# Mutating a nanobody against a Thiocapsa HPt domain

The target is an HPt domain-containing protein from Thiocapsa.

Target sequence: MSVSNHISNKQIIDERVLQDIRDLMEADFPGLVERFIVDAGSLLDEIEDALAQDDAGRVHRAAHTLKASSASLGASALSECAKAFETMGRSGHLDGAADQFATAREQYRLVTELLEQRLRDAHPNIPSQD

Starting nanobody, numbered sequentially along the chain: QVQLQESGGGLVQAGGSLRLSCAASGRTIDDYDMGWYRQAPGKERELVATIIWADMTYYADSVRGRFTIARDNAKNTVYLQMNSLNPEDTAVYYCNAAGLDDDSTEISSYWGQGTQVTVSS

A model of the two together, with the target as the first chain:
């Protein structure tokens, strides 16, 4: 079922960027996607813990990597979320971070779902855990 | 916004080595996926090596085991160490940076002007 995109004018995945890296990576693309899902999930867990500990430096460092990995796959909205955390962590002003984190976790879920769908469509026999 | 300057190209005998450098200015390279591409006469530009988040690396099959990409964030520079060169490696080598700029909502791609590598038999 296609979800209405009225509320999500934000670009979950820039298909141009994703297609470009898929073309460049060829056979390595599925492994790159799988690595991203694990790494991005771990980075979000790190940000969550760092926020609970009021540790702006850890927020900054984890957010920086999440911004880069998301951008690499064209996950522009998630990368924007990570950029906001990077800015908060760099400045030491973590106000509003909890709302931003809920947004980032939702974007991660959406990105993961789309990426896994793209892998299933290209290789129908690839196992899925969703 | 990102300016990339390649250097280190030149003429080398088969079996030799070269190290290419790509110095970046304007932004820090740790914000970007960095890559080396090459274009031989009459051929399409092709990926040679890329270094992305967590310093994960990918190499074209034709160079795997012979070339090594590395980044030095302190010098804002990415390197391509090329060993066991053969004439088929002759090309213009280009540095690339791709990522989300701090002042943009779009993912950007930046290219250097290229450096010639010529491998004589």
């Amino acid at each position: 079922m296609s979800v209405s995109n009225h509320i999500s004018n934000k670009q979950i995945i820039d298909e141009r960027v994703l297609q470009d890296i898929r073309d460049l990576m060829e056979a390595d693309f599925p492994g790159l996607v799988e690595r991203f899902i694990v790494d991005a999930g771990s980075l979000l867990d790190e940000i969550e813990d760092a926020l609970a500990q009021d540790d702006a430096g850890r927020v900054h460092r984890a957010a920086h990597t999440l911004k880069a990995s998301s951008a690499s796959l064209g996950a522009s909205a998630l990368s924007e979320c990570a950029k906001a955390f990077e800015t908060m962590g760099r400045s030491g002003h973590l106000d509003g971070a909890a709302d931003q984190f809920a947004t980032a976790r939702e974007q991660y879920r959406l990105v993961t779902e789309l990426l896994e769908q793209r892998l299933r469509d290209a290789h129908p026999n690839i196992p899925s855990q969703d | 916004q990102v300016q990339l300057q390649e250097s280190g190209g030149g003429l080398v005998q088969a079996g030799g080595s070269l190290r290419l450098s790509c110095a970046a200015s304007g932004r820090t390279i740790d914000d970007y996926d960095m890559g080396w591409y090459r274009q031989a006469p009459g051929k399409e530009r092709e990926l040679v090596a890329t270094i992305i988040w967590a310093d994960m690396t990918y190499y074209a099959d034709s160079v795997r085991g012979r070339f090594t990409i590395a980044r030095d964030n302190a010098k804002n520079t990415v390197y391509l160490q090329m060993n066991s060169l053969n004439p088929e490696d002759t090309a213009v080598y280009y540095c690339n940076a791709a990522g989300l700029d701090d002042d943009s909502t779009e993912i950007s791609s930046y290219w250097g002007q290229g450096t010639q590598v010529t491998v004589s038999s």

All structures and binding outcomes here are predictions from modelled interfaces, not measurements.

## 1. W to S at position 53

The binder's W53, in CDR2, lies against the target's L32, F36, S69, S72 and L73 and hydrogen-bonds to its D39. Would you expect S here to push affinity up or down?

Result: Down, by a large predicted margin, so W53 stays. The candidate cannot be placed reliably on the target. Serine is probably far too small to cover the surface that the indole ring covers.

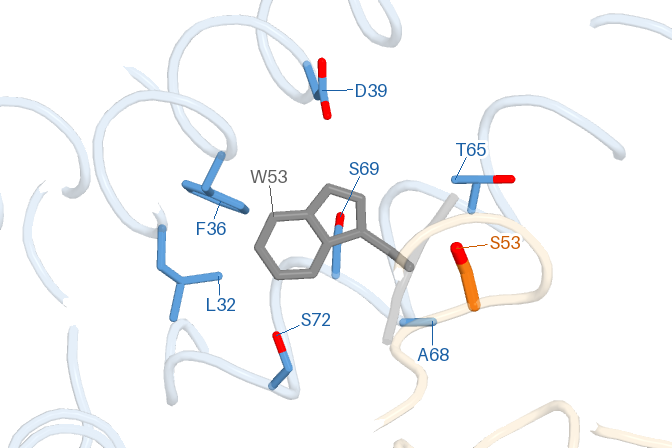
W to S at position 53 beside the target's L32, F36 and D39, with the old side chain gray, the new one orange and target residues blue. Throughout, dashed lines are the polar contacts of just the one model drawn; only those that persist from model to model count as bonds in the text.

## 2. Y to G at position 58

The binder's Y58, also in CDR2, rests on the target's M25 and D28. Can you tell me whether G is predicted to improve or worsen binding?

Result: It worsens predicted binding and is dropped. G58 only grazes the target's L24 and M25. The binder's D103 gains a salt bridge to the target's R90, while its D102 loses one to K67. Losing the ring's packing is the likely cost.

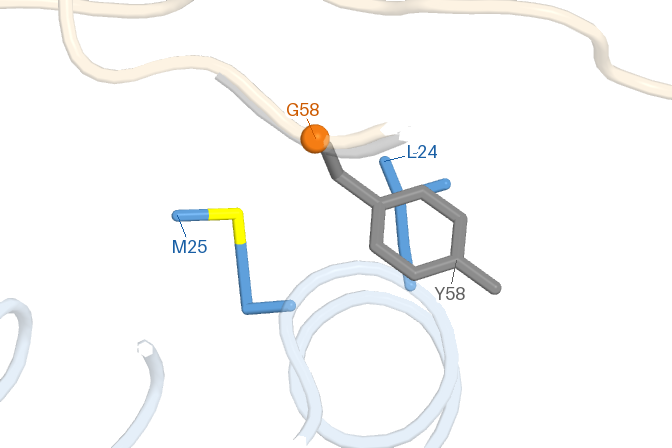
Y to G at position 58 near the target's L24 and M25, with the old binder laid onto the new pose.

## 3. Y to G at position 58, I to L at position 107

The binder's Y58 meets the target's M25 and D28, and its I107, in CDR3, meets V17 and A71. What would you expect mutating both to do to binding strength, if anything?

Result: Probably weaken it, so the starting design stands. G58 just brushes the target's M25, and L107 keeps V17 but loses A71. New contacts from the binder's R64 to the target's D28, and from L100 to A71, apparently do not compensate. Glycine alone already loses ground, so leucine's share is unclear.

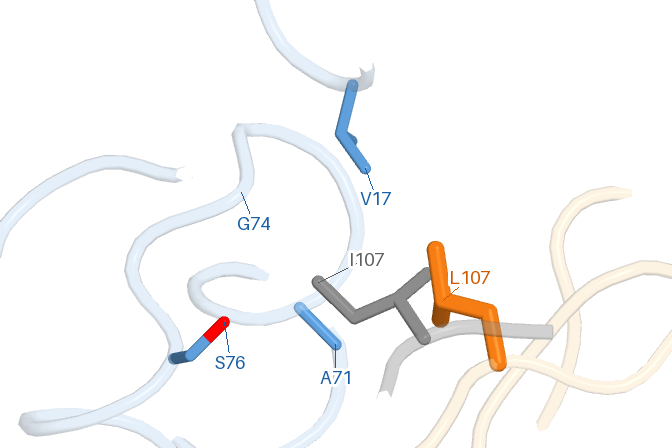
I to L at position 107 with the target's V17, A71, G74 and S76.

## 4. D to L at position 31

The binder's D31, in CDR1, forms a salt bridge with the target's K67 but also sits near the like-charged E86. How does L affect the computed favourability of binding?

Result: It goes down sharply, and D31 is retained. No dependable binding arrangement emerges. Leucine removes both an attraction and a possible repulsion, and the attraction seems to matter more.

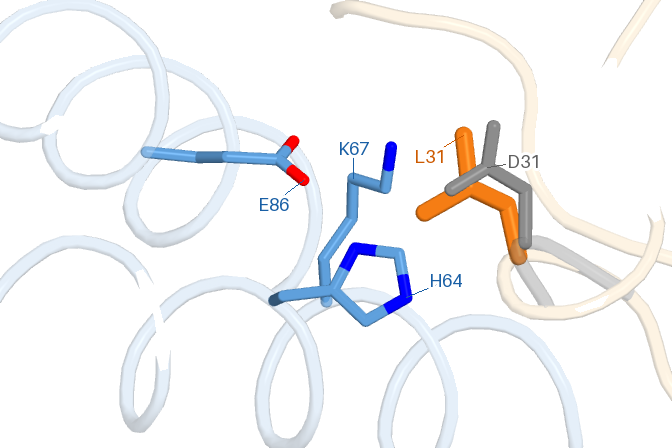
D to L at position 31 near the target's H64, K67 and E86, with the variant laid onto the earlier design's pose.

## 5. M to W at position 56

The binder's M56, in CDR2, leans on the target's R35. W at this position: keep or toss, going by predicted binding?

Result: Toss; predicted binding worsens greatly, and the complex becomes uncertain. Tryptophan can stack against arginine, but its rigid bulk may not fit where flexible methionine does.

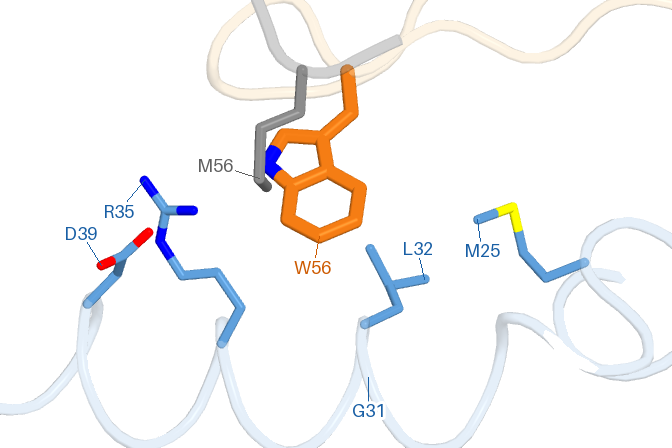
M to W at position 56 among the target's M25, L32, R35 and D39.

## 6. D to Y at position 31

The binder's D31 pairs with the target's K67, close to E86. Is a candidate with Y here predicted to bind worse than the best design so far?

Result: Yes, far worse, and it is discarded. Its position on the target is unresolved. Tyrosine offers a hydroxyl but, like leucine, no charge, which suggests that this spot needs a small acidic partner for the lysine.

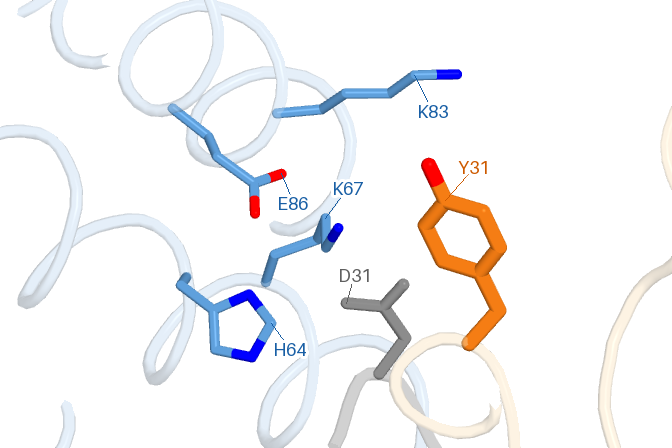
D to Y at position 31 with the target's H64, K67, K83 and E86.

## 7. M to I at position 56, Y to G at position 58

The binder's M56 touches the target's R35, and its Y58 touches M25 and D28. I'd welcome your opinion: does this pair push predicted affinity up or down?

Result: Down in the prediction, so the pair is set aside. I56 keeps the target's R35 and adds L32, but G58 scarcely reaches M25, and the binder's D102 loses its salt bridge to K67. The missing tyrosine could explain the decline, leaving isoleucine's effect open.

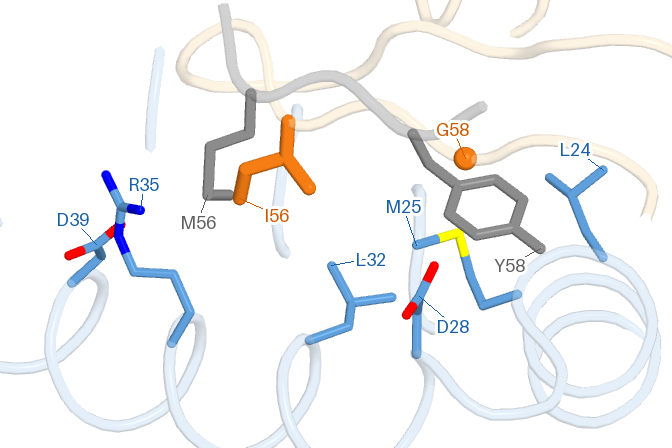
M to I at position 56 and Y to G at position 58 with the target's M25, D28, L32 and R35.

## 8. G to I at position 99, I to F at position 107

In the binder's CDR3, G99 has no lasting target contact, while I107 sits on the target's V17 and A71. Should these two mutations improve or worsen modelled binding?

Result: They worsen modelled binding severely, and neither is kept. The candidate finds no convincing placement. Replacing glycine may restrict the loop's shape, or phenylalanine may crowd its patch; the two effects cannot be separated.

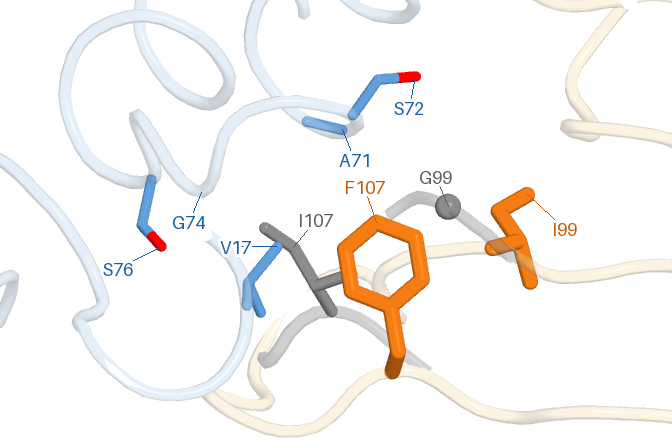
G to I at position 99 and I to F at position 107 near the target's V17, A71 and S72.

## 9. W to H at position 53

The binder's W53 spans the target's L32, F36, S69, S72 and L73, with a hydrogen bond to D39. Kindly say what you would expect H to do to binding strength.

Result: Probably weaken it a great deal, so tryptophan remains. The modelled complex is again unreliable. Histidine is aromatic and can donate a hydrogen bond, but it is smaller and more polar. Together with the serine result, this points to a need for broad hydrophobic coverage.

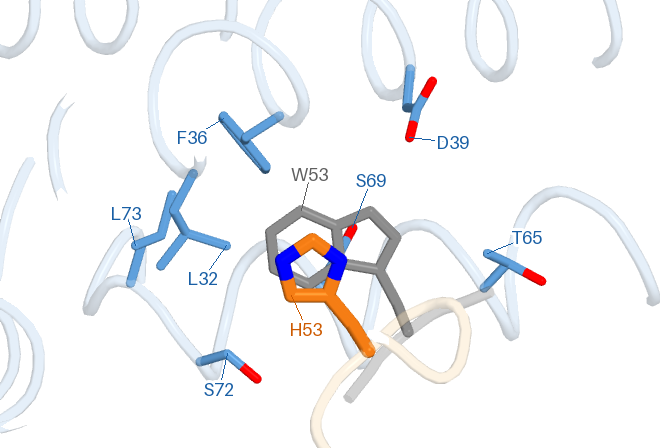
W to H at position 53 with the target's L32, F36, D39 and S72.

## 10. M to V at position 56, Y to F at position 58

The binder's M56 lies along the target's R35, and its Y58 against M25 and D28. How does trimming both side chains affect the computed favourability of binding?

Result: It goes down, and the starting design is still the best so far. There is no trustworthy arrangement to inspect. Valine's shorter reach or the loss of tyrosine's hydroxyl could be responsible, but neither is tested alone.

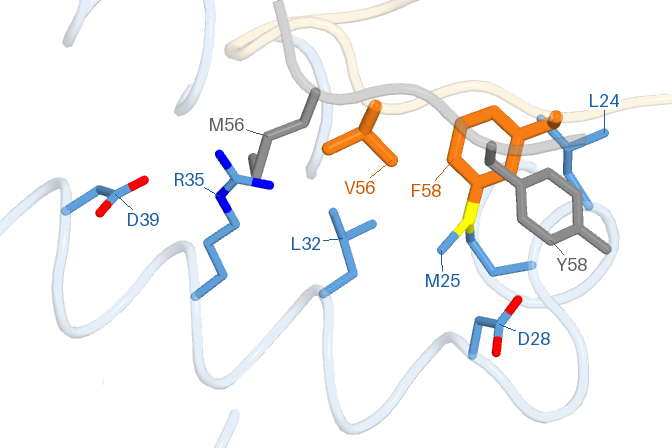
M to V at position 56 and Y to F at position 58 near the target's M25, D28, L32 and R35.

## 11. T to N at position 105

The binder's T105, in CDR3, makes only glancing contact with the target's S76 and E80. N at this position: keep or toss, on predicted binding?

Result: Keep; predicted binding improves greatly, and this becomes the best design so far. N105 settles against the target's E80 and hydrogen-bonds to K83. The binder's D102 switches its salt bridge from the target's K67 to K83 and is no longer close to the like-charged E86, while the binder's I107 gains contact with S76. The amide probably reaches a partner that threonine cannot, helping to seat the whole loop.

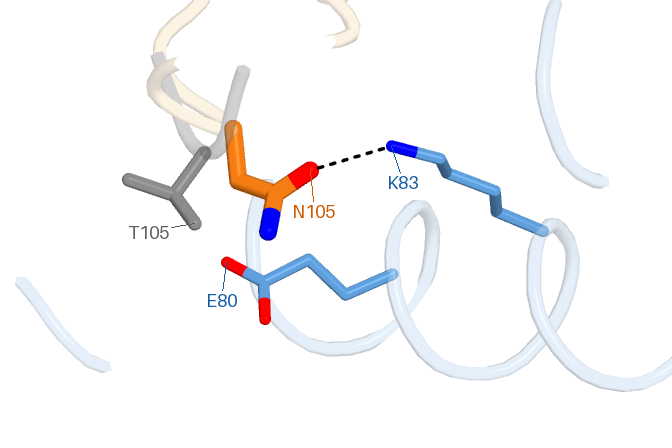
T to N at position 105 beside the target's E80 and K83.

## 12. N to Y at position 105

The binder's N105 now touches the target's E80 and hydrogen-bonds to K83. Is a candidate with Y here expected to bind worse than the best design so far?

Result: Yes, predicted binding is worse, so N105 stays. Y105 still lies against the target's E80 but makes no hydrogen bond to K83. Packing alone apparently cannot replace that bond.

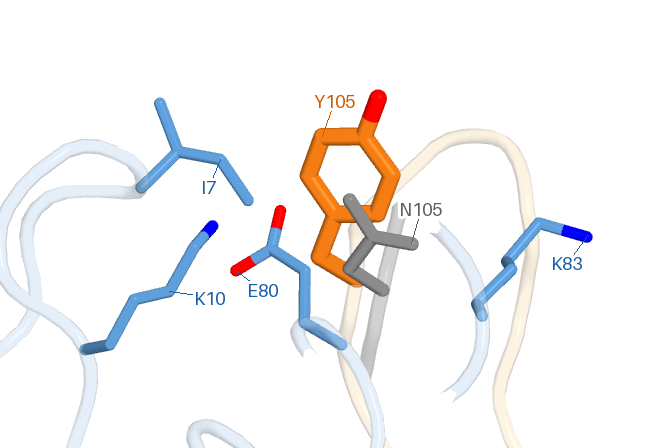
N to Y at position 105 with the target's I7, K10, E80 and K83.

## 13. D to L at position 31, with N105 present

In the design carrying N105, the binder's D31 still bridges to the target's K67 near E86. In your opinion, does L push predicted affinity up or down in this setting?

Result: Down, steeply, and the mutation is rejected. As before, no reliable complex is predicted. The added contacts with the target's K83 do not seem to make the K67 salt bridge dispensable.

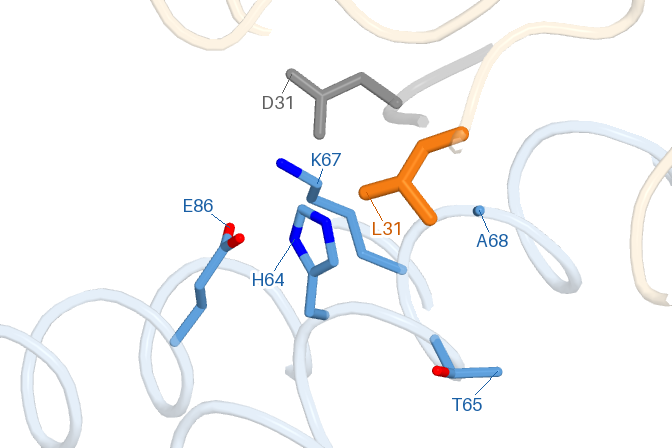
D to L at position 31 near the target's H64, K67 and E86.

## 14. D to A at position 30, M to E at position 56

The binder's D30, in CDR1, has a backbone hydrogen bond with the target's H64, and its M56 contacts R35. Can you tell me whether this pair is predicted to improve or worsen binding?

Result: It worsens predicted binding by a wide margin and is dropped. A30 preserves the backbone bond, and the binder's I52 gains contact with the target's L32, but E56 holds no lasting contact, even with the positive R35. Position 56 may need nonpolar packing more than an opposite charge, though the loss of D30's side chain could also contribute.

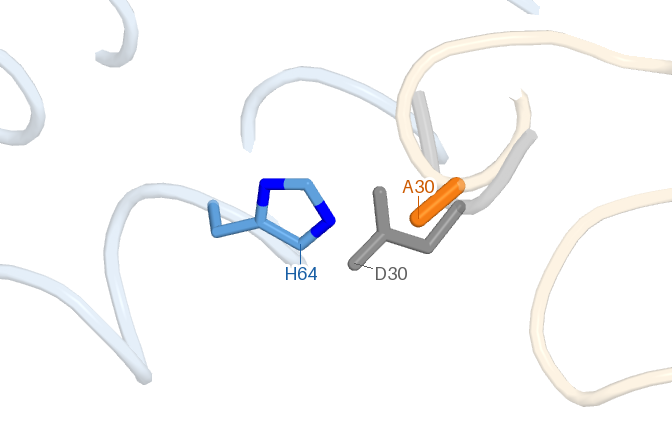
D to A at position 30 beside the target's H64.

## 15. N to V at position 105

The binder's N105 engages the target's E80 and K83. What would you expect V to do to binding strength, if anything?

Result: Probably weaken it greatly, so asparagine is retained. V105 only skims the target's H6, S76 and E80. Despite a couple of gains elsewhere, the binder's D102 loses its salt bridge to K83, and its I107 loses G74 and a backbone hydrogen bond to R16. Threonine, tyrosine and valine all lack asparagine's bond to K83, which seems to help organize the loop.

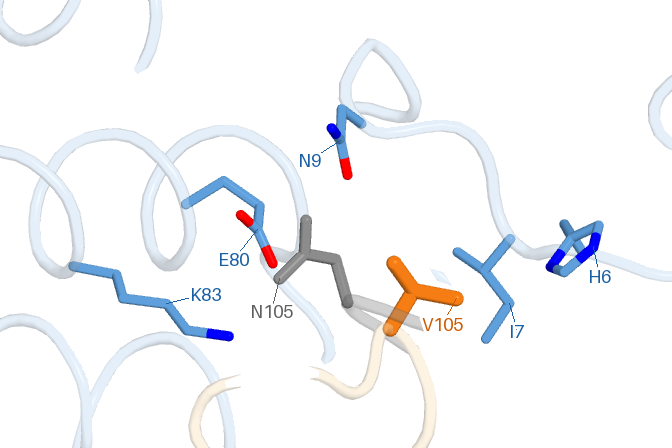
N to V at position 105 with the target's H6, E80 and K83.

## 16. A to L at position 98

The binder's A98, near the start of CDR3, makes no sustained contact with the target. How does L affect the computed favourability of binding?

Result: It goes up, and L98 joins N105 in the best design so far. Leucine makes no sustained target contact either, so the contacts do not explain the gain. It might support the loop from within the nanobody.

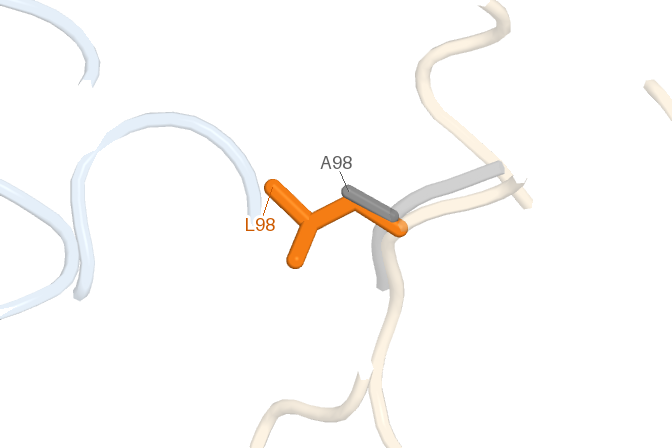
A to L at position 98, with no target residue close enough to be drawn.

## 17. Y to W at position 58, I to V at position 107

At this stage the binder's Y58 rests on the target's M25, and its I107 covers V17, A71, G74 and S76. This pair: keep or toss, by predicted binding?

Result: Toss; predicted binding falls a long way. W58 touches the target's L24 and M25 and hydrogen-bonds to the L24 backbone. V107 has a backbone hydrogen bond with R16 and keeps V17 and A71, but loses G74 and S76. The smaller footprint at 107 may outweigh the new contacts, or tryptophan may fit awkwardly; neither mutation is isolated.

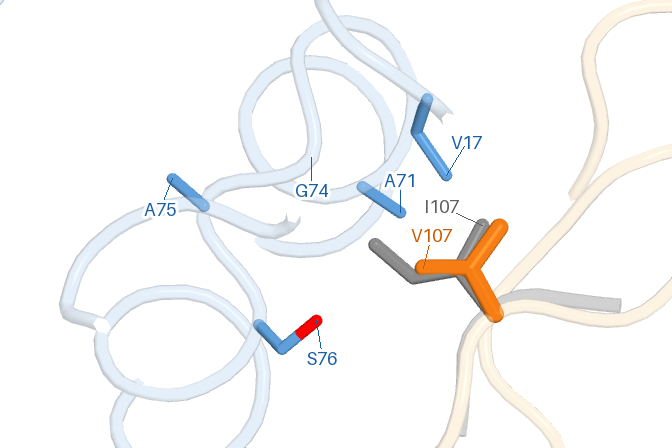
I to V at position 107 with the target's V17, A71, G74 and S76.

## 18. I to L at position 52, M to I at position 56

In the binder's CDR2, I52 lightly brushes the target's L32 and S72, and M56 lies against R35. Is this candidate predicted to bind worse than the best design so far?

Result: No, predicted binding is better, and both mutations are kept. L52 and I56 each fit against the target's L32, and I56 also retains R35. Fuller hydrophobic packing around L32 is the likely reason, with the credit going to the pair.

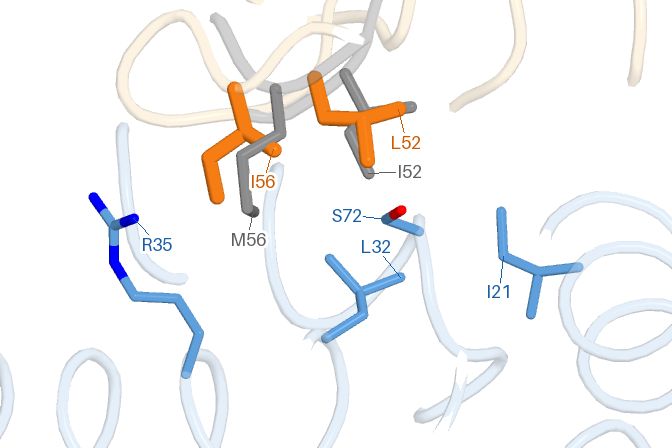
I to L at position 52 and M to I at position 56 with the target's L32, R35 and S72.

## What this target wants from a binder

The best design overall carries L52, I56, L98 and N105, and is predicted to bind far better than the starting nanobody, with a confidently modelled interface.

Final sequence: QVQLQESGGGLVQAGGSLRLSCAASGRTIDDYDMGWYRQAPGKERELVATILWADITYYADSVRGRFTIARDNAKNTVYLQMNSLNPEDTAVYYCNALGLDDDSNEISSYWGQGTQVTVSS

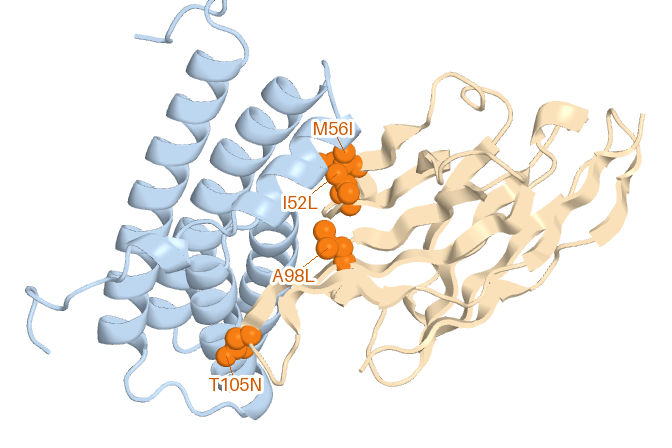
The whole final complex, with the target pale blue, the binder pale orange and side chains that differ from the start as orange spheres.

The predictions favor hydrophobic coverage from CDR2. The binder's W53 covers the target's L32, F36, S69 and S72 while hydrogen-bonding to D39. Medium aliphatic side chains at binder positions 52 and 56 together close around the target's L32, and tyrosine at 58 covers its M25 and D28.

At the target's lysines, the predictions favor compact polar partners: the binder's D31 for K67, and its N105 and D102 for K83. Elsewhere in CDR3, the binder's I107 spans the target's V17, A71, G74 and S76, and leucine at 98 is favored without steady contact. The binder's D30, D33, L47 and L100 also touch the target, but none is varied alone.

The predictions argue against shrinking the binder's W53, putting uncharged bulk at 31, removing the ring at 58, placing tryptophan at 56, or giving up the hydrogen bond at 105. Glutamate or valine at 56, other aromatics at 58, isoleucine at 99 and replacements at 107 appear only in unfavorable pairs, so the case against each is less certain.